Side-chain substitutions in a minibinder against a DUF512 protein

The target was a DUF512 domain-containing protein from Chloroflexota.

Target sequence: MPQPRRVTLVTSVMARPVIEQFAEDIRRTERLEVQVLPIVNKFFGEEVTVAGLLCGQDVLAALEESGNLGDLVLLPRVMLDNEGVRFLDDVTVEEFKARLPVRVEFVRNAQETIDAIRSLAAPTREATAPKVTVRIQAR

Starting binder sequence: MSRDDFDAVFGGFNPESLEQFKIVLGRLLERYRASKDPAERERYVRRMRRLERALDRPPPSEAVEEFHRAIAGVLEEIEQ

Predicted complex (target, then binder):
């Protein structure tokens, strides 16, 4: 039997309740496994529970420890600088992706999250190489 | 599920998070002051400036304006 596809949604401790509700909706409507992975901020301390203040080293450690990441890891774009190059602790997106054996996307909102998840079902034929696209156009 | 609730948590700012931004600013400043390495000090300055930019979407409030003044003051002290 084919295995269901799995997506890992990286989130913060503060955001977890909202993201878990979203994940339950996705499990139902898209018929795939969703792992919600809240990250503890060890770099600045565990009382810092906001996603935008999470550091790349803590995120990497949690992803590497978790395992079974599936086909796609989705992270909040807010973890990156305005240019989309690095986390708050200067871990670069390039370094981050090089350490993970899974496709990684950074998303800014629910719609981008849904679009990335749905891309698992409909690969393009235009020979478009997978791209890490950091969406900076919010303003 | 509300997309506005999702977008608020993924957008990096909500009113409950402002105290945490202040905590992180304080820790970055402590690390800056403890460092003697110019390259390391410059990295902490960049991180503090990034915190300032992370608030580029919030609704106006007295608390947000207070934080903007605090981080601007820290950056001015550093550049003198």

All structures and the effects of all substitutions were computed, not measured.

In the first round, the binder's Gln20→Arg/Phe21→Ile variant was predicted to come out behind the starting design, which remained the reference, or best design so far. On the binder's second helix, Gln20 had hydrogen-bonded to the backbone of target Thr49 and Val50, and Phe21 had rested against target Leu53. The variant could not be placed reliably, so disruption of these contacts was only a plausible explanation.

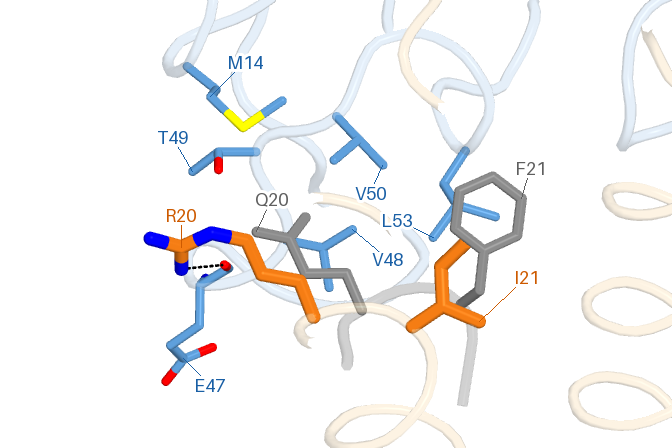
Gln20→Arg/Phe21→Ile near target Thr49, Val50 and Leu53, with old side chains gray, new ones orange and target residues blue. Throughout, dashed lines are the polar contacts of just the one model drawn; only those that persist from model to model count as bonds in the text.

With Phe21→Tyr/Leu51→Tyr, the modelled grip on the target loosened. Binder Leu51, on the third helix, had just grazed the target's Leu53, where binder Phe21 also lay. Two tyrosines may have been too bulky or polar there, but no dependable binding geometry emerged to show it.

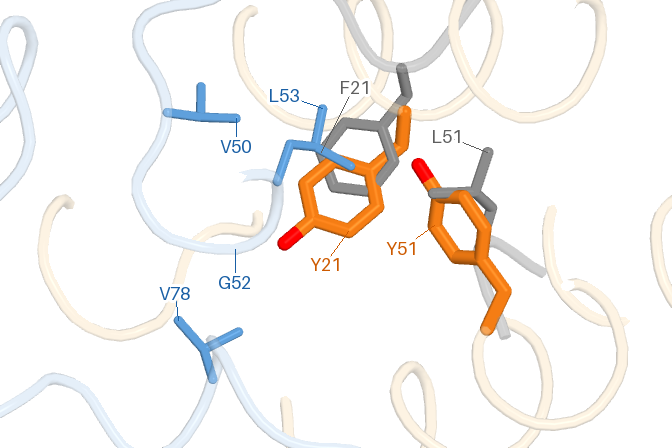
Phe21→Tyr/Leu51→Tyr with target Val50, Gly52, Leu53 and Val78.

The Arg47→Met/Arg50→Lys variant was predicted to bind more strongly and became the reference. On the third helix, Met47 gave up the arginine's backbone hydrogen bonds and salt bridge to target Asp90, but kept touching target Leu88 and Asp89 and added Phe43 and Phe44. Binder Lys50 took over the bridge to Asp90. A flexible nonpolar side chain probably suited those aromatic rings, although neither substitution was tried alone.

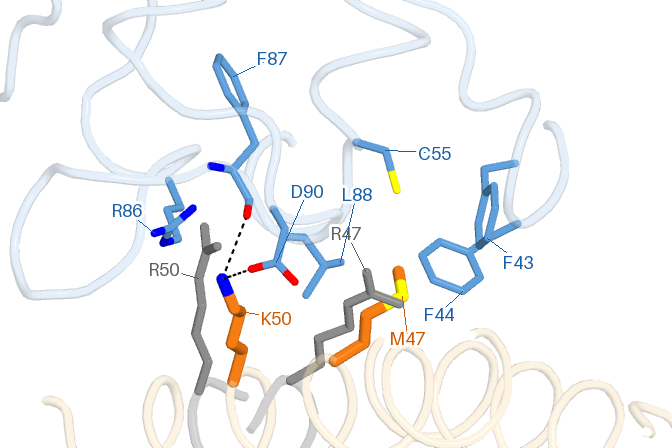
Arg47→Met/Arg50→Lys among target Phe43, Phe44, Leu88 and Asp90.

Val24→Tyr/Met47→Leu was expected to fall far behind the reference. Binder Val24, on the second helix, had nestled among target Phe44, Val48 and Leu53, where a tyrosine ring might not fit. Leucine also lacked methionine's reach. Without a trustworthy model of the complex, both explanations remained guesses.

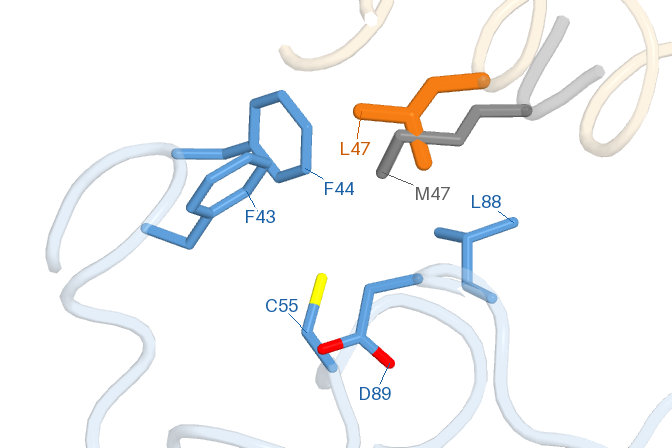
Met47→Leu beside target Phe43, Phe44 and Leu88.

For Phe6→Glu/Arg27→Trp, the computed grip neither tightened nor loosened appreciably, and the reference stood. On the first helix, Glu6 lost the ring's packing against target Ile19 and Phe22 but hydrogen-bonded to the backbone of target Ala110. On the second, Trp27 lay against target Phe43 and Phe44, forfeiting a backbone hydrogen bond and the salt bridge to target Glu47. Gains and losses may have cancelled.

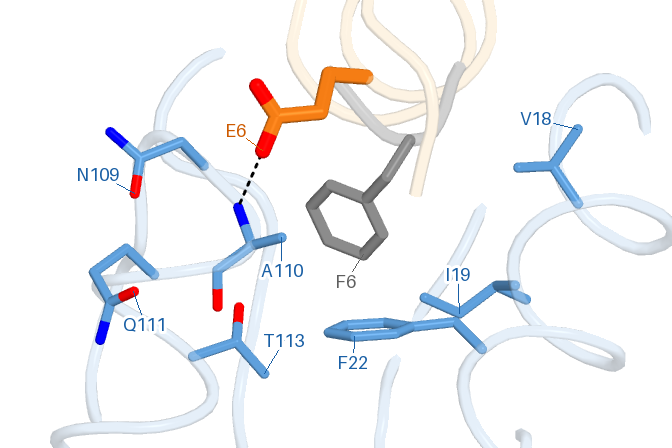
Phe6→Glu with target Ile19, Phe22, Asn109 and Ala110.

The Gln20→Asn/Ile23→Leu variant was predicted to bind about as strongly as the reference and was not kept. The shorter amide still reached the backbone of target Thr49 and Val50, though it lost a further hydrogen bond to Thr49. Binder Leu23 settled against target Glu47 and Val48, perhaps compensating, since isoleucine had only brushed Val48.

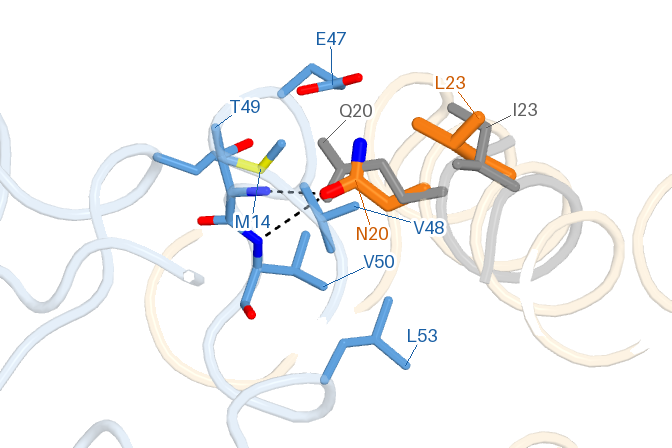
Gln20→Asn/Ile23→Leu along target Glu47, Val48, Thr49 and Val50.

Leu28→Pro/Met47→Ile came out far behind in the predictions. Both new residues kept their predecessors' partners, including target Phe44, but binder Gln20 and Arg27 lost hydrogen bonds to the backbone of target Val50 and Phe44, respectively. Proline cannot donate a helical hydrogen bond, so it may have distorted the second helix.

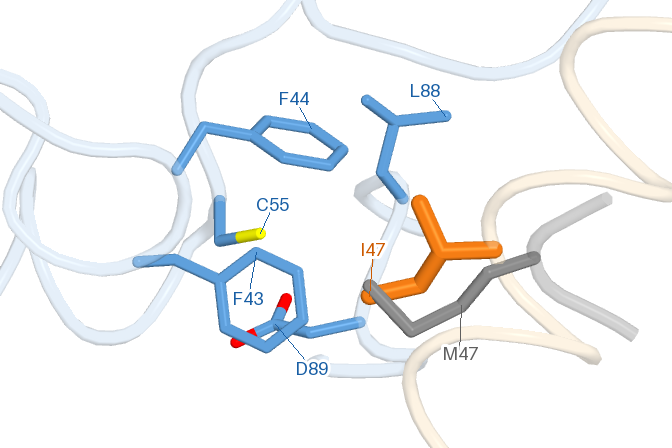
Met47→Ile beside target Phe43, Phe44, Leu88 and Asp89.

With Phe21→Met/Met47→Trp, the predicted hold slackened. Met21 scarcely reached target Leu53. Trp47 touched target Leu88 and hydrogen-bonded to its backbone, but no longer met target Phe43, Phe44 or Asp89. The indole was perhaps too large for the space methionine had filled.

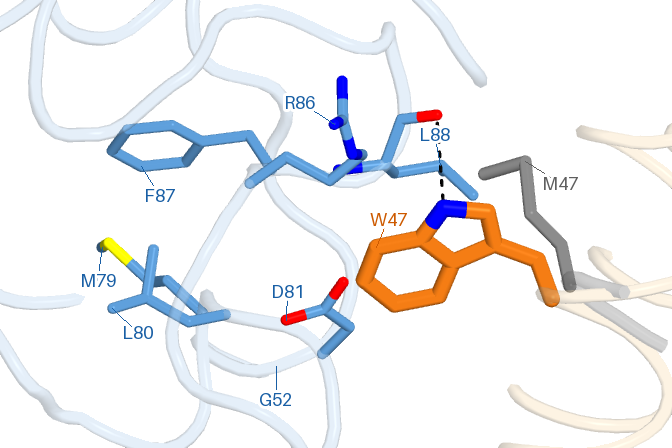
Met47→Trp near target Phe87 and Leu88, with the old binder superimposed on the new pose.

The Phe6→Leu/Lys50→Arg variant was computed to bind more strongly, and both substitutions were carried forward. Leu6 sat against target Val18, Phe22 and Ala110, while binder Val9 picked up target Ile19 and binder Phe10 shifted toward target Phe22 and Arg108. The restored Arg50 kept the salt bridge to target Asp90, moved its backbone hydrogen bond from target Phe87 to Leu88, and added packing against Asp90 and the like-charged Arg86. Repacking at either site could have accounted for the gain.

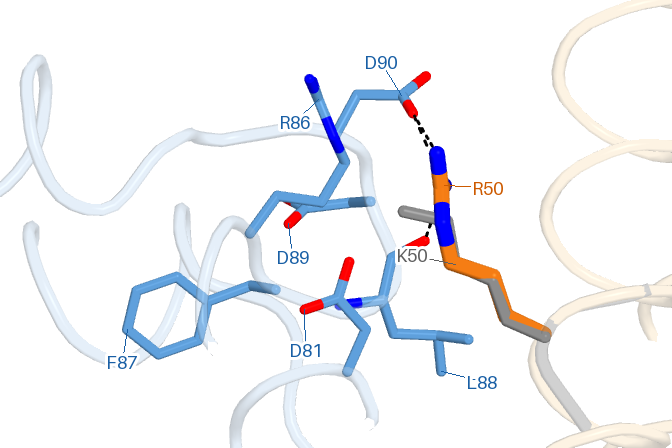
Lys50→Arg with target Arg86, Phe87, Leu88 and Asp90.

Met1→Pro/Arg3→Glu was predicted to finish ahead and became the reference in turn. At the binder's N terminus, methionine had touched only target Gln21, whereas proline also met Val18 and Phe22, plausibly covering more of that nonpolar helix face. Binder position 3 made no consistent contact before or after, so any contribution from it was presumably indirect.

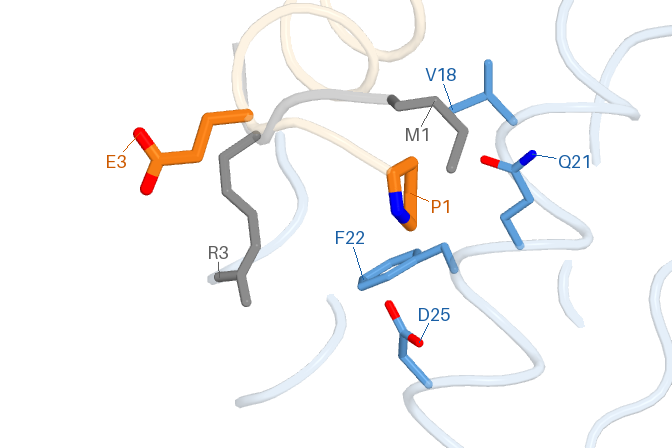
Met1→Pro/Arg3→Glu with target Val18, Gln21, Phe22 and Asp25.

With Val9→Ala/Phe21→Arg, the modelled grip weakened. The smaller Ala9 retained target Val18 and Ile19 but lost Ala15. Arg21 still lay against target Leu53, but brought a charge to a nonpolar contact. Either could have been costly, and binder Arg27 also lost its packing against target Phe44.

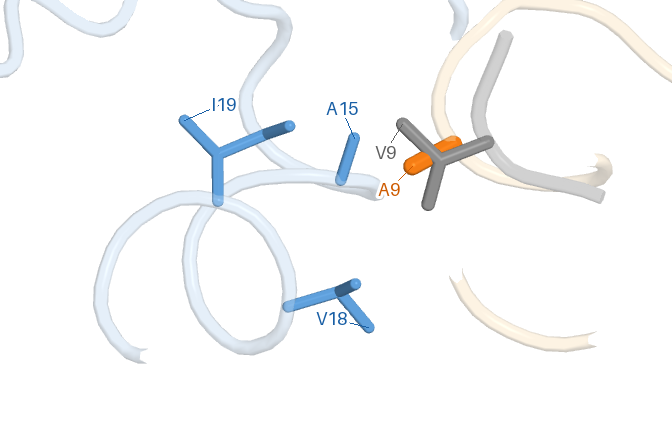
Val9→Ala facing target Ala15, Val18 and Ile19.

The Asp5→Gln/Phe13→Val variant was expected to bind less strongly than the reference. Position 5 touched target Val18 either way, and position 13, in a binder loop, had no stable target partner, so direct contacts did not explain the result. Binder Val9 and Glu16 parted from target Ile19 and Met14, respectively, suggesting a shift around that loop.

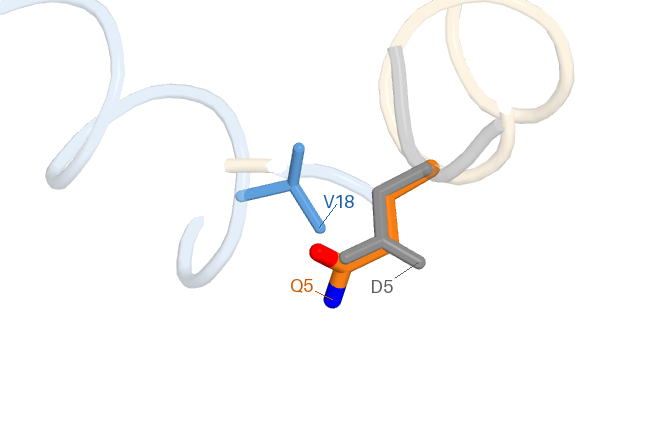
Asp5→Gln next to target Val18.

Phe21→Met/Met47→Leu was predicted to trail the reference by a wide margin. Met21 maintained contact with target Leu53, but Leu47 held only target Phe43 and Leu88, losing Phe44 and Asp89. Binder Arg31 also stopped packing against target Phe43. Branched leucine seemed less able to span this patch, though the missing ring at position 21 may have mattered too.

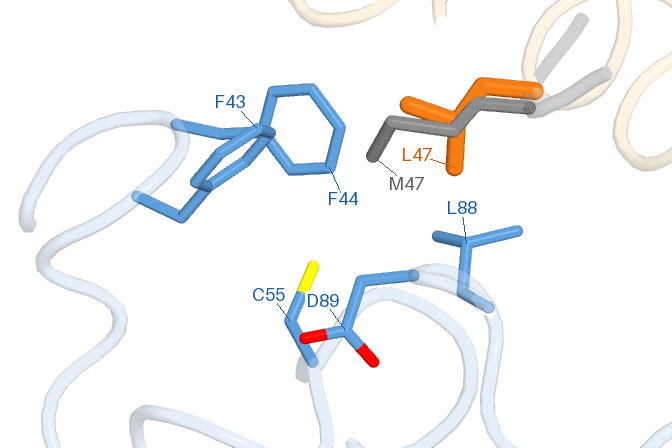
Met47→Leu with target Phe43, Phe44, Leu88 and Asp89.

For Ser17→Ala/Phe21→Arg, the computed hold loosened. Position 17, on the second helix, only skimmed target Val50 in either form, and Arg21 stayed against target Leu53. Farther away, binder Arg53 changed partners and binder Leu6 left target Ala110. The local contacts offered no explanation, although a charge again seemed a poor replacement for the ring.

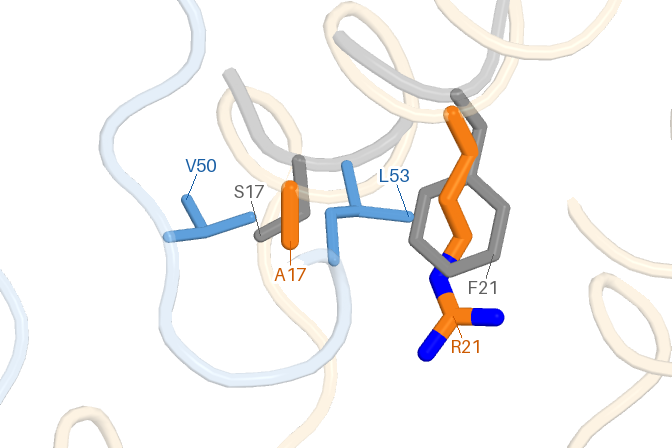
Ser17→Ala/Phe21→Arg near target Val50 and Leu53.

The Arg31→Gln/Arg53→Tyr variant was predicted to bind far less strongly. Arg31, on the second helix, had lain against target Phe43 and hydrogen-bonded to its backbone, whereas the shorter glutamine made no lasting contact. On the third helix, Tyr53 packed against target Asp81 and Asn82, but a backbone hydrogen bond with Asn82 disappeared. Binder Arg43 also lost its salt bridge to target Asp89. The new packing apparently could not replace these polar links.

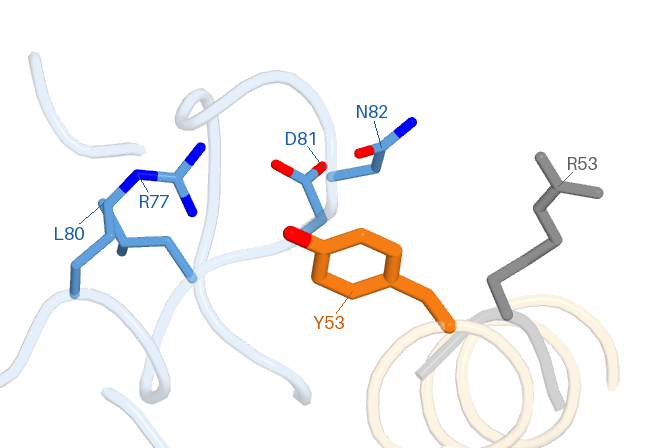
Arg53→Tyr with target Leu80, Asp81 and Asn82.

Val24→Asn/Arg57→Lys landed far behind in the calculations. Asn24 put a polar amide against target Phe44 and Leu53 and lost Val48. Arg57, on the third helix, had hydrogen-bonded to target Asn82 and the backbone of Val78, Leu80 and Asp81, while lysine merely touched Asn82. Both sat near the target's like-charged Arg77, so arginine's value there probably lay in its spread of hydrogen-bond donors more than its charge.

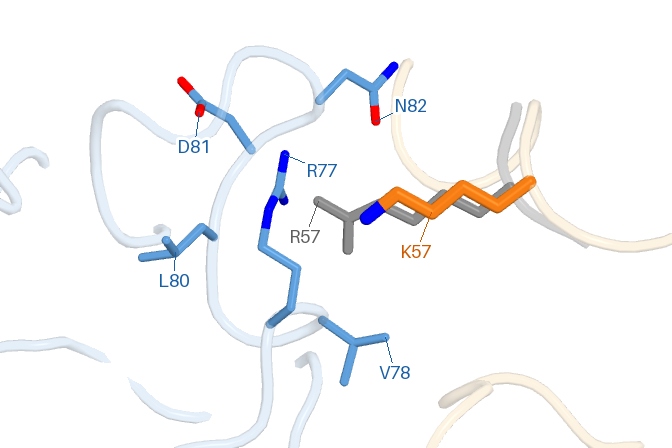
Arg57→Lys among target Arg77, Val78, Leu80, Asp81 and Asn82.

With Asp5→Phe/Arg31→Ile, the predicted grip loosened greatly. Phe5 found no partner beyond target Val18, and binder Pro1 lost target Val18 and Phe22, perhaps crowded out by the ring. Ile31, like glutamine before it, failed to engage target Phe43, which again suggested a need for arginine's length and hydrogen bonding.

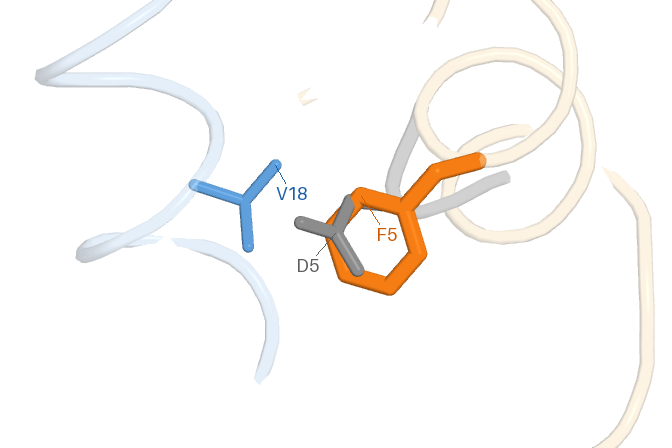
Asp5→Phe next to target Val18.

The best design overall came from the tenth round and was predicted to bind far better than the start. It carried Met1→Pro/Arg3→Glu/Phe6→Leu/Arg47→Met, with position 50 back at its original arginine.

Final binder sequence: PSEDDLDAVFGGFNPESLEQFKIVLGRLLERYRASKDPAERERYVRMMRRLERALDRPPPSEAVEEFHRAIAGVLEEIEQ

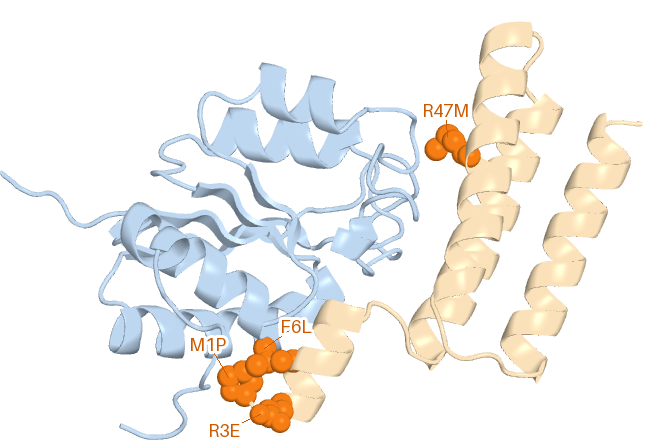
The final complex, with the target pale blue, the binder pale orange and side chains that differ from the start as orange spheres.

Because substitutions came in pairs, the preferences at single positions remained inferences. The predictions favored well-fitted nonpolar side chains on two target surfaces. Binder Pro1, Leu6, Val9 and Phe10 covered the helix bearing target Val18, Ile19 and Phe22. Around target Phe43, Phe44 and Leu53, the preferred binder residues were an aromatic Phe21, a compact Val24, Leu28, and a flexible Met47 that reached across to target Leu88.

Beside those surfaces, the predictions favored long hydrogen-bond donors aimed at the target's loop backbone: binder Gln20 at Thr49 and Val50, Arg27 at Phe44, Arg31 at Phe43, Arg50 at Leu88, and Arg57 at Val78, Leu80 and Asp81. Binder arginines also paired with target Glu47, Asp89 and Asp90. The predictions went against designs that replaced Phe21, shrank Val9 or Phe13, put a bulky or polar residue at 24, placed proline in the second helix, used a branched or oversized residue at 47, or gave up arginine at 31, 53 or 57.